# Substitutions in an antibody Fv modelled against an acetolactate synthase regulatory subunit

## The starting design

The starting design was an antibody Fv placed against a helix and a strand of the Sphingomonas acetolactate synthase regulatory subunit, or possibly one domain of it. All structures and binding effects described here were inferred by computation, not observed.

Target sequence: MTARLDVDFTPAEGAMLRILGLIERRGYRIRELILAERPAHTSSLSILIEAHDAGRQPDTVARQLGNLFDVSSVTLSPSQQSACP

Starting design: VH: EVQLQQSGAELVRAGSSVKMSCKASGYTFTRDTMNWVKQRPGQGLEWIGYIKPKNGDTKYNEKFKGKTTLTVDKSSSTAYMQLRSLTSEDSAVYFCARSFPPMVRGFFDYWGQGTTLTVSS VL: DIQMTQTTSSLSASLGDRVTISCRASQDISKILNWYQQKPDGTVKLLIYYALFLRSGVPSRFSGSGSGTDYSLTISNLEQEDIATYFCQQSKSSPVTFGGGTKLEIK

The two are predicted to dock like this:
């Protein structure tokens, strides 16, 4: 199963690694990663994630990402593709 | 741990107004959107609208615009719904429900126990 | 408005059975489809979100499927506690709308 996470964050040292590391520690494979710089010293990541097994709940990782100091918002979307049943 | 505790059942006269409450605990009240849902006896569920506790922003189902007012009190972590000009059509169980994620199209991950409203003629 | 249709309003099955509850949207909802369980005492719980994701703490005998306009909830190995009414709900577009519900009874 795949889902998309859209993360807005302050690009402090190590912020992107903390975001990506949390996702991988929760058992997701990162399939796609798009970084965009924004005005006012902010950045966004669009991340296509895939569960290693069928039991993963992406809402949990989305909430955990939102608790990170550098993260200002997290949006979770379903994938339009059924890449991994 | 997350709990939504709703106020007790109401018996009210047609033509009057009622205000019911939904007290949230176990999470940061301002982080998630609060929704209200109507269920008439033996019938399905109708979405009334939501309020974002952080800033008070609301969105209403057009069917309920003019009938309902949604408010919050951030200091007590409580959401309120007022129904006005009550008729027998307003007799129902009313739920509050928290939604996630924020921008578009939450799922309702926690529900209150429901408040039964009975409107008498 | 997007209409959600659950054509089966009532369903009877035996303990241990596998049942499938269907839900159809009047237009594509892109898997922004959720399933809820309402127990006889009136309490409501989220089972499945975004068509496929099982909510934490929900038994694995529940599963969701579908895309586009057609969605299903499957309950395998029915248990007594599964007596409830099941609702689908889309939140692709405002207003949020629910299916009419499918009441499940155990013979």

Numbering is sequential along each chain. HC and LC mark the antibody's heavy and light chains, and unprefixed residues are the target's.

The heavy chain faced the helix. HC D32 and HC D109 formed salt bridges with R63, while HC R31 and HC R98 put positive charge near it. HC F100 packed on A62 and R63. LC Y49 hydrogen-bonded to D59, and LC Y50 lay along L76, S77 and P78, bonding to the L76 backbone. Each step was made on, and compared with, the best design so far, called the working design.

## Step 1: HC D32S + HC F100L + LC F53Y + LC L54K

HC D32 had paired with R63, and HC F100 had rested on the helix. In CDR-L2, LC F53 had touched M1 and P58, and the LC L54 backbone had bonded to Q57. Binding was expected to be much weaker than the starting design's. No reliable pose emerged. Losing the salt bridge may have contributed, but no substitution was isolated.

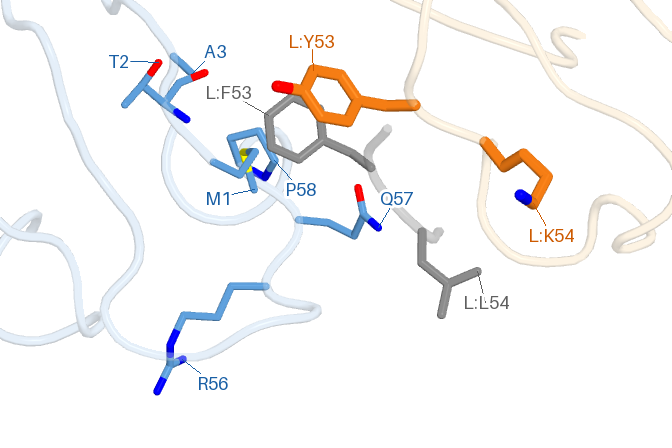
LC F53Y + LC L54K near M1, Q57 and P58, with old side chains gray, new ones orange and target residues blue. The close-ups each come from a single predicted structure, whose polar contacts are dashed; the text counts only contacts that most of the models share.

## Step 2: HC F100Y + HC P102K + HC M103F + LC L52E

In CDR-H3, HC F100 had covered A62 and R63, while HC P102 and HC M103 only grazed V74 and T75, respectively. LC L52 had touched M1. The predicted effect on engagement was an improvement, and this became the working design.

The pose shifted. HC Y100 hydrogen-bonded to N67 and the backbone of R63, G66 and N67. HC K102 bonded to the backbone of G66 and V71, HC F103 packed on A62 and R63, and LC E52 met P78. HC K102 and HC V104 both paired backbone to backbone with V74, although LC Y50 lost its bond to L76. Together, the new residues probably helped by satisfying exposed backbone groups at the helix end and strand edge.

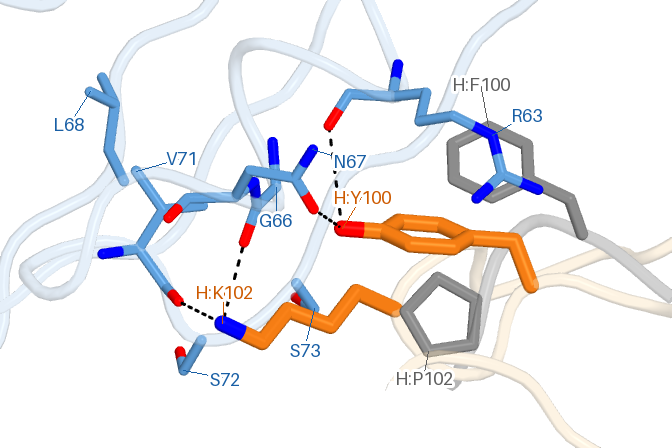
HC F100Y + HC P102K near R63, G66, N67 and V71, with the old binder laid onto the new pose.

## Step 3: HC K102S

HC K102 had packed on G66 and S72 and bonded to the backbone of G66, V71 and V74. With serine there, engagement likely faded sharply, and the variant could not be placed with confidence. Serine retains the backbone needed to pair with V74, so the loss probably reflected lysine's reach and its amine, which suits the carbonyls at a helix end.

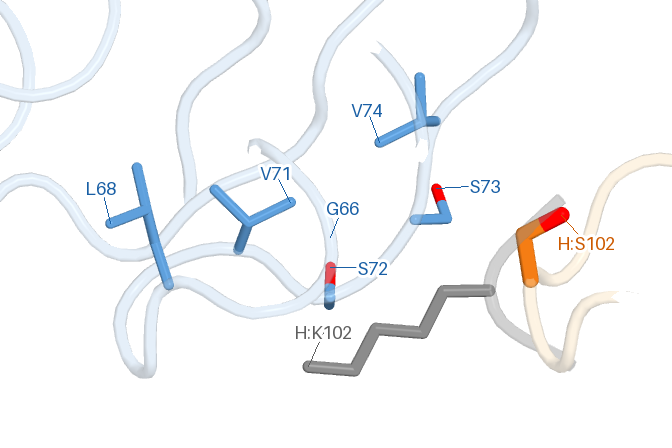
HC K102S near G66, V71 and S72, laid onto the earlier pose.

## Step 4: HC D109T + LC Y50T

HC D109 had formed a salt bridge with R63, and LC Y50 had packed on L76 and P78. With both threonines in place, predicted binding fell. HC T109 made no stable contact, LC T50 touched S77 and P78, and HC Y100 moved from G66 toward D59. The missing charge pair was a plausible cause, though not separable from the light-chain change.

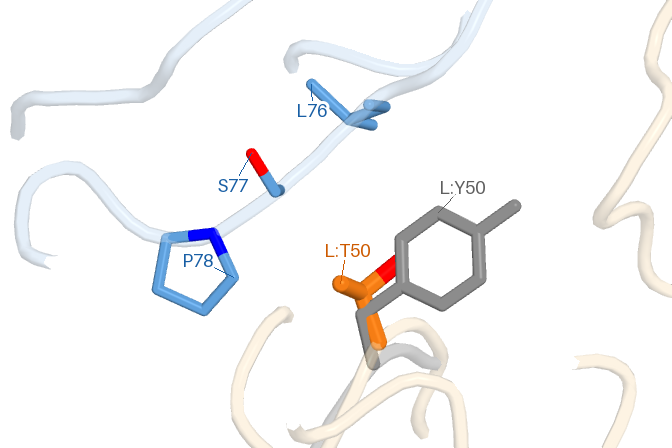
LC Y50T beside L76, S77 and P78.

## Step 5: HC Y100M + HC F103V + HC V104S + LC E52W

HC Y100 and HC F103 had gripped the helix, HC V104 had paired with V74, and LC E52 had touched P78. Weaker binding was expected than for the working design. In a shifted pose, HC M100 only packed on R63, HC V103 and HC S104 disengaged, and HC K102 lost its bonds to G66 and V71. LC W52 reached the target's M1, A51, D53 and A54, which apparently did not offset the loosened CDR-H3.

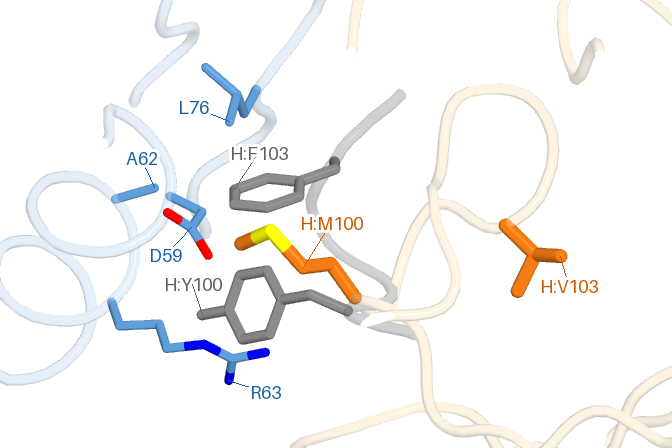
HC Y100M + HC F103V near A62 and R63, with the old binder laid onto the new pose.

## Step 6: LC K31H + LC Y50W + LC R55F + LC S56G

LC K31 had touched P78, and LC Y50 both L76 and P78. LC S56 had packed on Q57, which LC R55 only brushed. Modelled engagement was reduced. LC W50 covered L76 to P78 and LC F55 met D59, but LC H31 and LC G56 made little contact. The pose moved and HC Y100 lost its backbone bonds to G66 and N67, suggesting that the larger rings displaced the heavy chain.

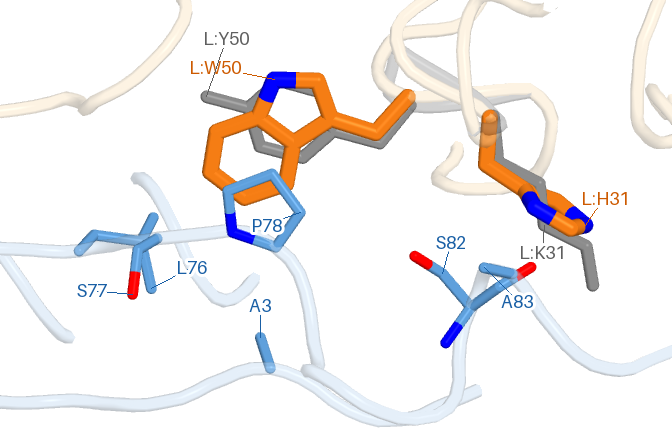
LC Y50W + LC K31H near L76, S77 and P78, with the old binder laid onto the new pose.

## Step 7: LC Y50Q

LC Y50 had been lying on L76 and P78 without a hydrogen bond. With glutamine, engagement likely strengthened, and the substitution was carried forward. LC Q50 packed on L76 and bonded to its backbone. A flexible amide probably suited the strand edge better than a ring in this pose. Neither threonine nor tryptophan had formed that bond.

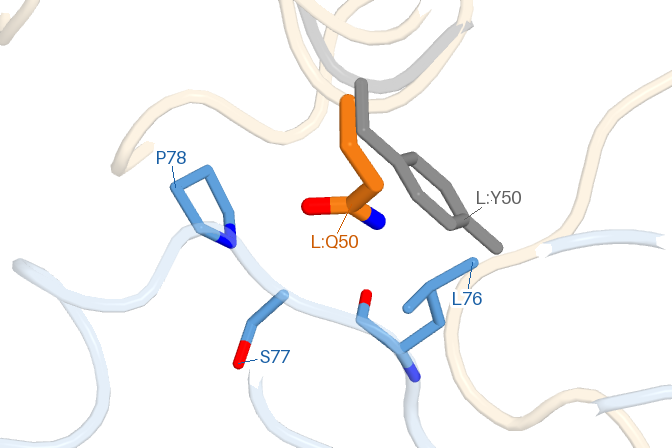
LC Y50Q beside L76, S77 and P78.

## Step 8: LC S30R + LC Y49W

LC S30 had only skimmed Q81, whereas the framework residue LC Y49 had bonded to D59 and packed on D59 and L76. With these substitutions, computed binding dropped steeply. LC R30 found no lasting partner, and LC W49 packed on P58, D59 and L76 without hydrogen bonding. HC Y100, HC V104 and LC Q50 also lost contacts, so the bulky indole may have disturbed its neighbours.

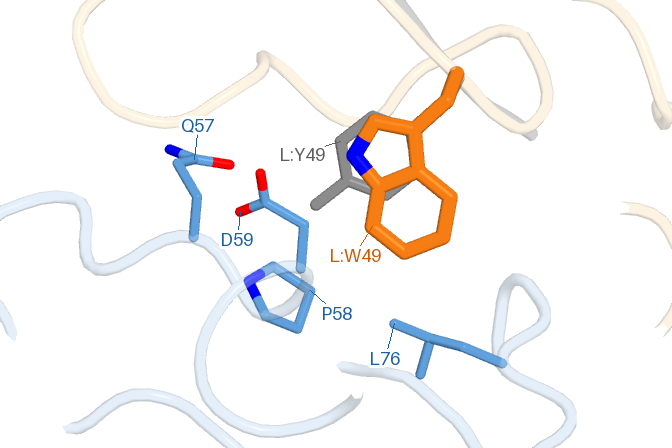
LC Y49W near P58, D59 and L76.

## Step 9: HC R98Y + HC Y100R

HC R98 had sat close to the like-charged R63, and HC Y100 had bonded along the helix end. The variant was expected to bind far more weakly, and its position was unresolved. Any relief from removing one arginine was probably outweighed by adding another beside R63 at the expense of the tyrosine.

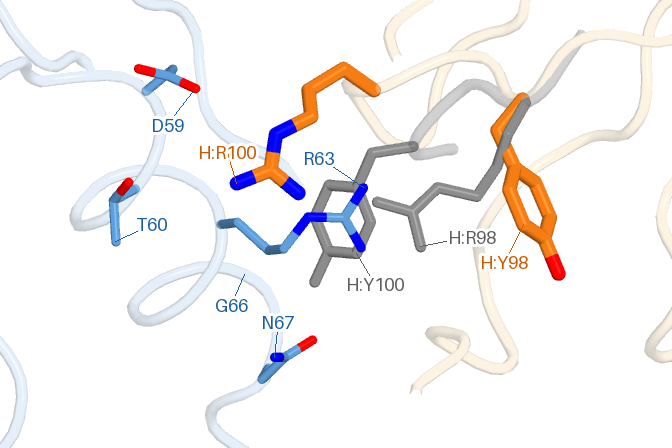
HC R98Y + HC Y100R near R63, G66 and N67, laid onto the earlier pose.

## Step 10: LC S30N + LC F53V

LC S30 was peripheral, while LC F53 had spread over M1, A3, P58 and L76 to P78. The predicted effect was a large reduction in engagement. LC N30 made no steady contact, LC V53 touched only P58, and LC Q50 no longer packed on L76. Valine was probably too short to cover this mostly nonpolar patch.

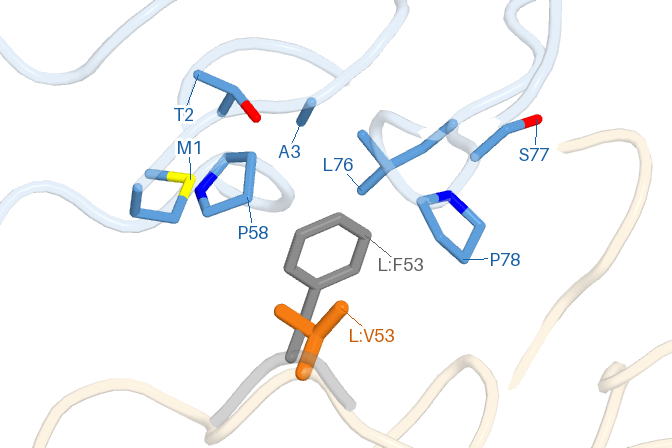
LC F53V near M1, P58, L76 and P78.

## Step 11: HC Y100F + HC K102N + LC K31R + LC F53D

HC Y100 and HC K102 had bonded to the helix end, LC K31 had touched P78, and LC F53 had covered the nonpolar patch. Engagement likely weakened greatly, with no dependable pose. Removing the hydroxyl, shortening the lysine or putting a charge on the patch could each have been responsible.

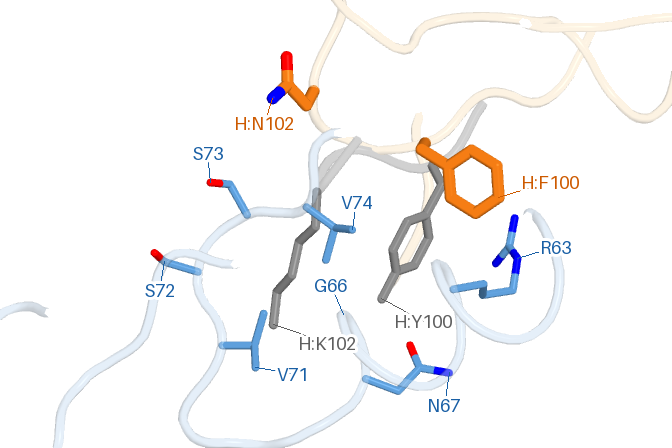
HC Y100F + HC K102N near G66, N67 and V71, laid onto the earlier pose.

## Step 12: HC Y100F + HC F103M + LC Q50Y + LC E52L

HC Y100 and HC F103 had held the helix, LC Q50 had bonded to L76, and LC E52 had touched P78. With all four returned to their starting identities, predicted binding fell sharply. The model settled on no clear arrangement, suggesting that HC K102 alone could not sustain the newer pose.

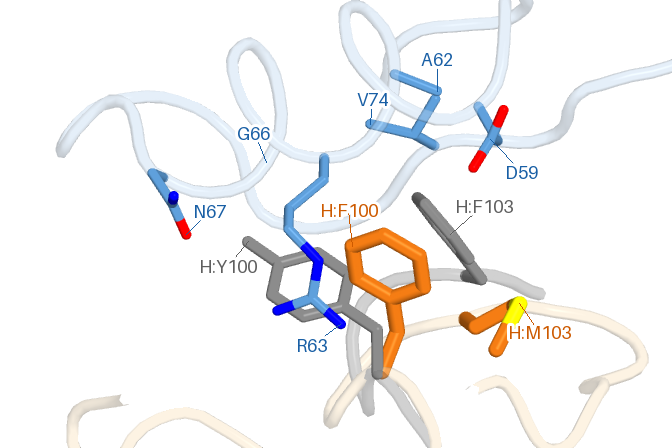
HC Y100F + HC F103M near A62, R63 and N67, laid onto the earlier pose.

## Step 13: HC K102G

HC K102 had reached the backbone of G66 and V71 and packed on S72. With glycine, binding was expected to be much weaker, and no trustworthy complex was obtained. As with serine, the missing long, charged side chain was the likely cause, perhaps compounded by a more flexible loop.

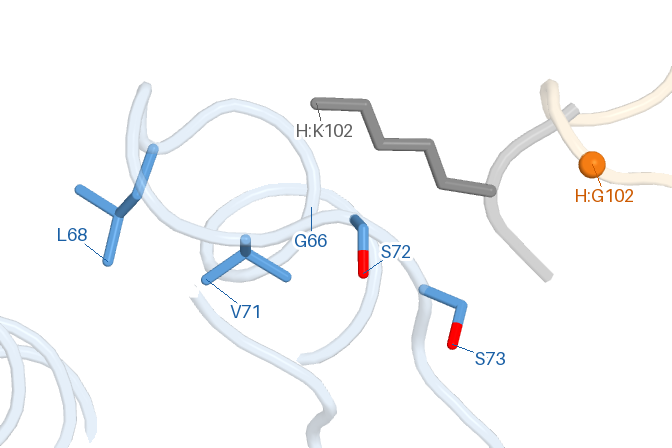
HC K102G near G66, V71 and S72, laid onto the earlier pose.

## Step 14: LC F53H

LC F53 had lain between the target's N-terminus, P58 and the L76 to P78 stretch. Histidine greatly reduced modelled engagement and left the pose uncertain. Because this substitution stood alone, it suggested that an aromatic ring was not enough and that the patch disfavoured polarity.

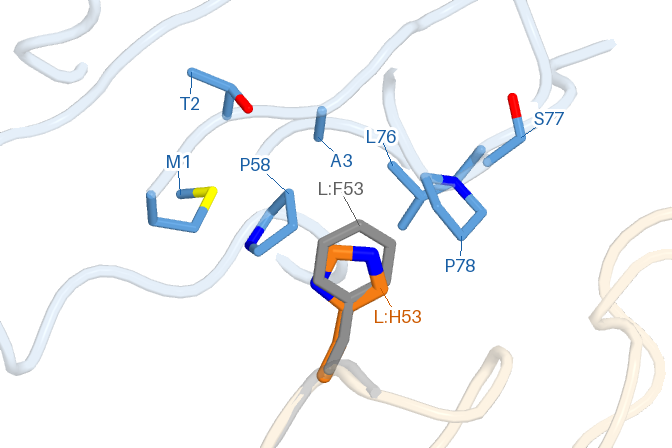
LC F53H near M1, P58, L76 and P78, laid onto the earlier pose.

## Step 15: LC Y49L

LC Y49 had bonded to the side chain and backbone of D59 and touched L76. With leucine, engagement likely remained steady, and the working design was retained. LC L49 only packed on D59, while LC Q50 lost its hold on L76 and HC V104 left T75. The contacts did not explain this tolerance. It did suggest that lost hydrogen bonds alone had not caused the step 8 result.

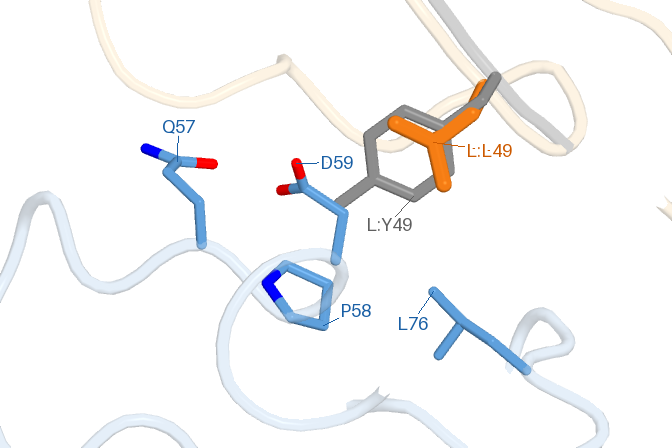
LC Y49L near P58, D59 and L76.

## Step 16: HC K102H + HC V104T + LC E52M + LC F53Y

HC K102 had bonded to the helix end, and HC V104 had paired with V74 and touched T75. LC E52 and LC F53 had shared P78. With these substitutions, computed binding declined steeply and no convincing pose remained. Losing the lysine fitted steps 3 and 13, and could have masked the other effects.

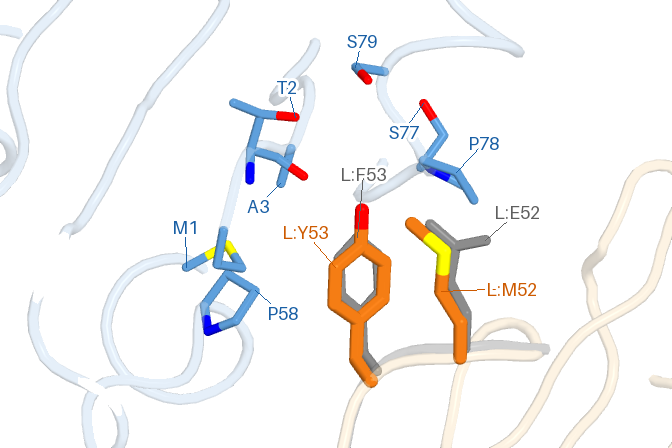
LC E52M + LC F53Y near M1, S77 and P78, laid onto the earlier pose.

## Step 17: HC D32Y + HC K102G + HC D109L + LC Q50Y

HC D32 and HC D109 had paired with R63, HC K102 with G66, V71 and V74, and LC Q50 with L76. Far weaker binding was expected, and the variant could not be positioned reliably. HC K102G had done as much alone, so little could be inferred about the aspartates.

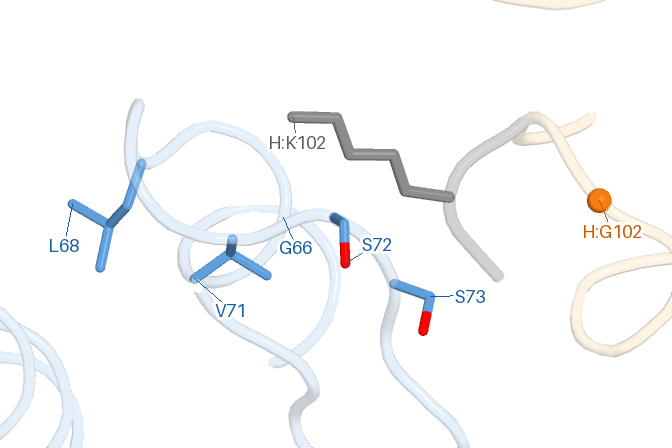
HC K102G near G66, V71 and S72, laid onto the earlier pose.

## Step 18: HC V104T + LC F53L

HC V104 had paired with V74 and packed on T75, and LC F53 had spanned the nonpolar patch. Predicted engagement improved, and both substitutions were kept. HC T104 preserved the backbone pairing and added a hydrogen bond to T75, on which HC R105 now packed. LC L53 covered L76 to P78, and the LC S56 backbone bonded to D59, although LC Q50 lost its bond to L76 and LC K31 left P78. Threonine likely suited its polar neighbour, while leucine offered more reach than valine without histidine's polarity. Neither was tested alone.

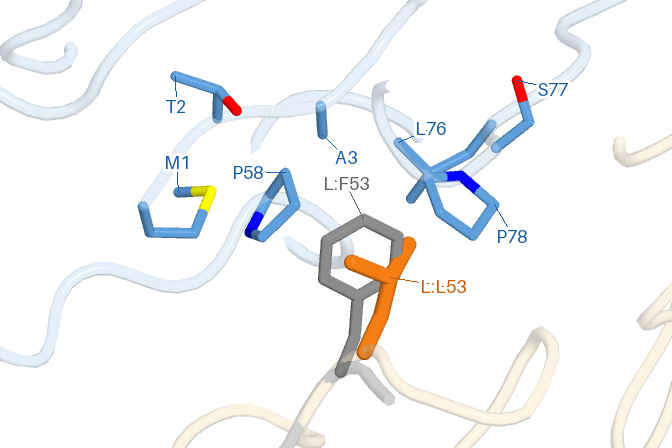
LC F53L near P58, L76, S77 and P78.

## The final design

The best design overall came from step 18 and carried HC F100Y + HC P102K + HC M103F + HC V104T + LC Y50Q + LC L52E + LC F53L. Its interface was modelled with confidence, and it was predicted to bind far better than the starting design.

Final design: VH: EVQLQQSGAELVRAGSSVKMSCKASGYTFTRDTMNWVKQRPGQGLEWIGYIKPKNGDTKYNEKFKGKTTLTVDKSSSTAYMQLRSLTSEDSAVYFCARSYPKFTRGFFDYWGQGTTLTVSS VL: DIQMTQTTSSLSASLGDRVTISCRASQDISKILNWYQQKPDGTVKLLIYQAELLRSGVPSRFSGSGSGTDYSLTISNLEQEDIATYFCQQSKSSPVTFGGGTKLEIK

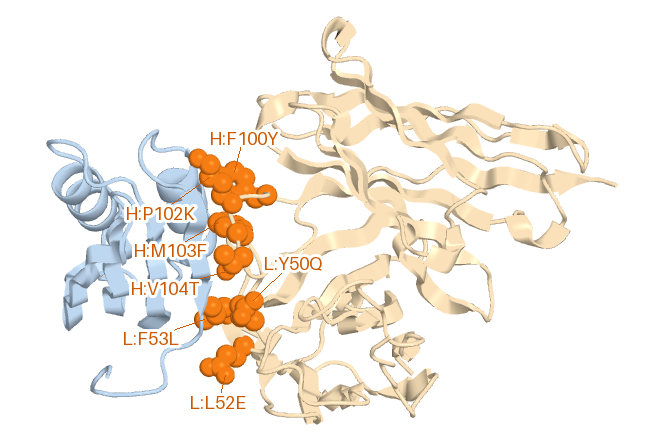
The final complex, with the target pale blue, the binder pale orange and side chains differing from the start as orange spheres.

## What the target wants from a binder

The predictions favoured a CDR-H3 that joined the helix end to the strand edge. The clearest preference was for lysine at HC 102, reaching the backbone of G66 and V71. With less direct evidence, they favoured tyrosine at HC 100 to bond around N67, phenylalanine at HC 103 to cover A62, R63 and V74, and threonine at HC 104 to pair with V74 and T75. Aspartates at HC 32 and HC 109 complemented R63.

On the light chain, they favoured a nonpolar side chain at least as long as leucine at LC 53, over L76 to P78. Glutamine was preferred to tyrosine at LC 50, although its backbone bond did not persist. LC 49 accepted tyrosine or leucine.

The predictions argued most directly against small residues at HC 102 and a polar ring at LC 53. Tryptophan at LC 49 or LC 50, a short side chain at LC 53, arginine at HC 100 and removal of the aspartates also appeared unfavourable, but were tested only in combinations.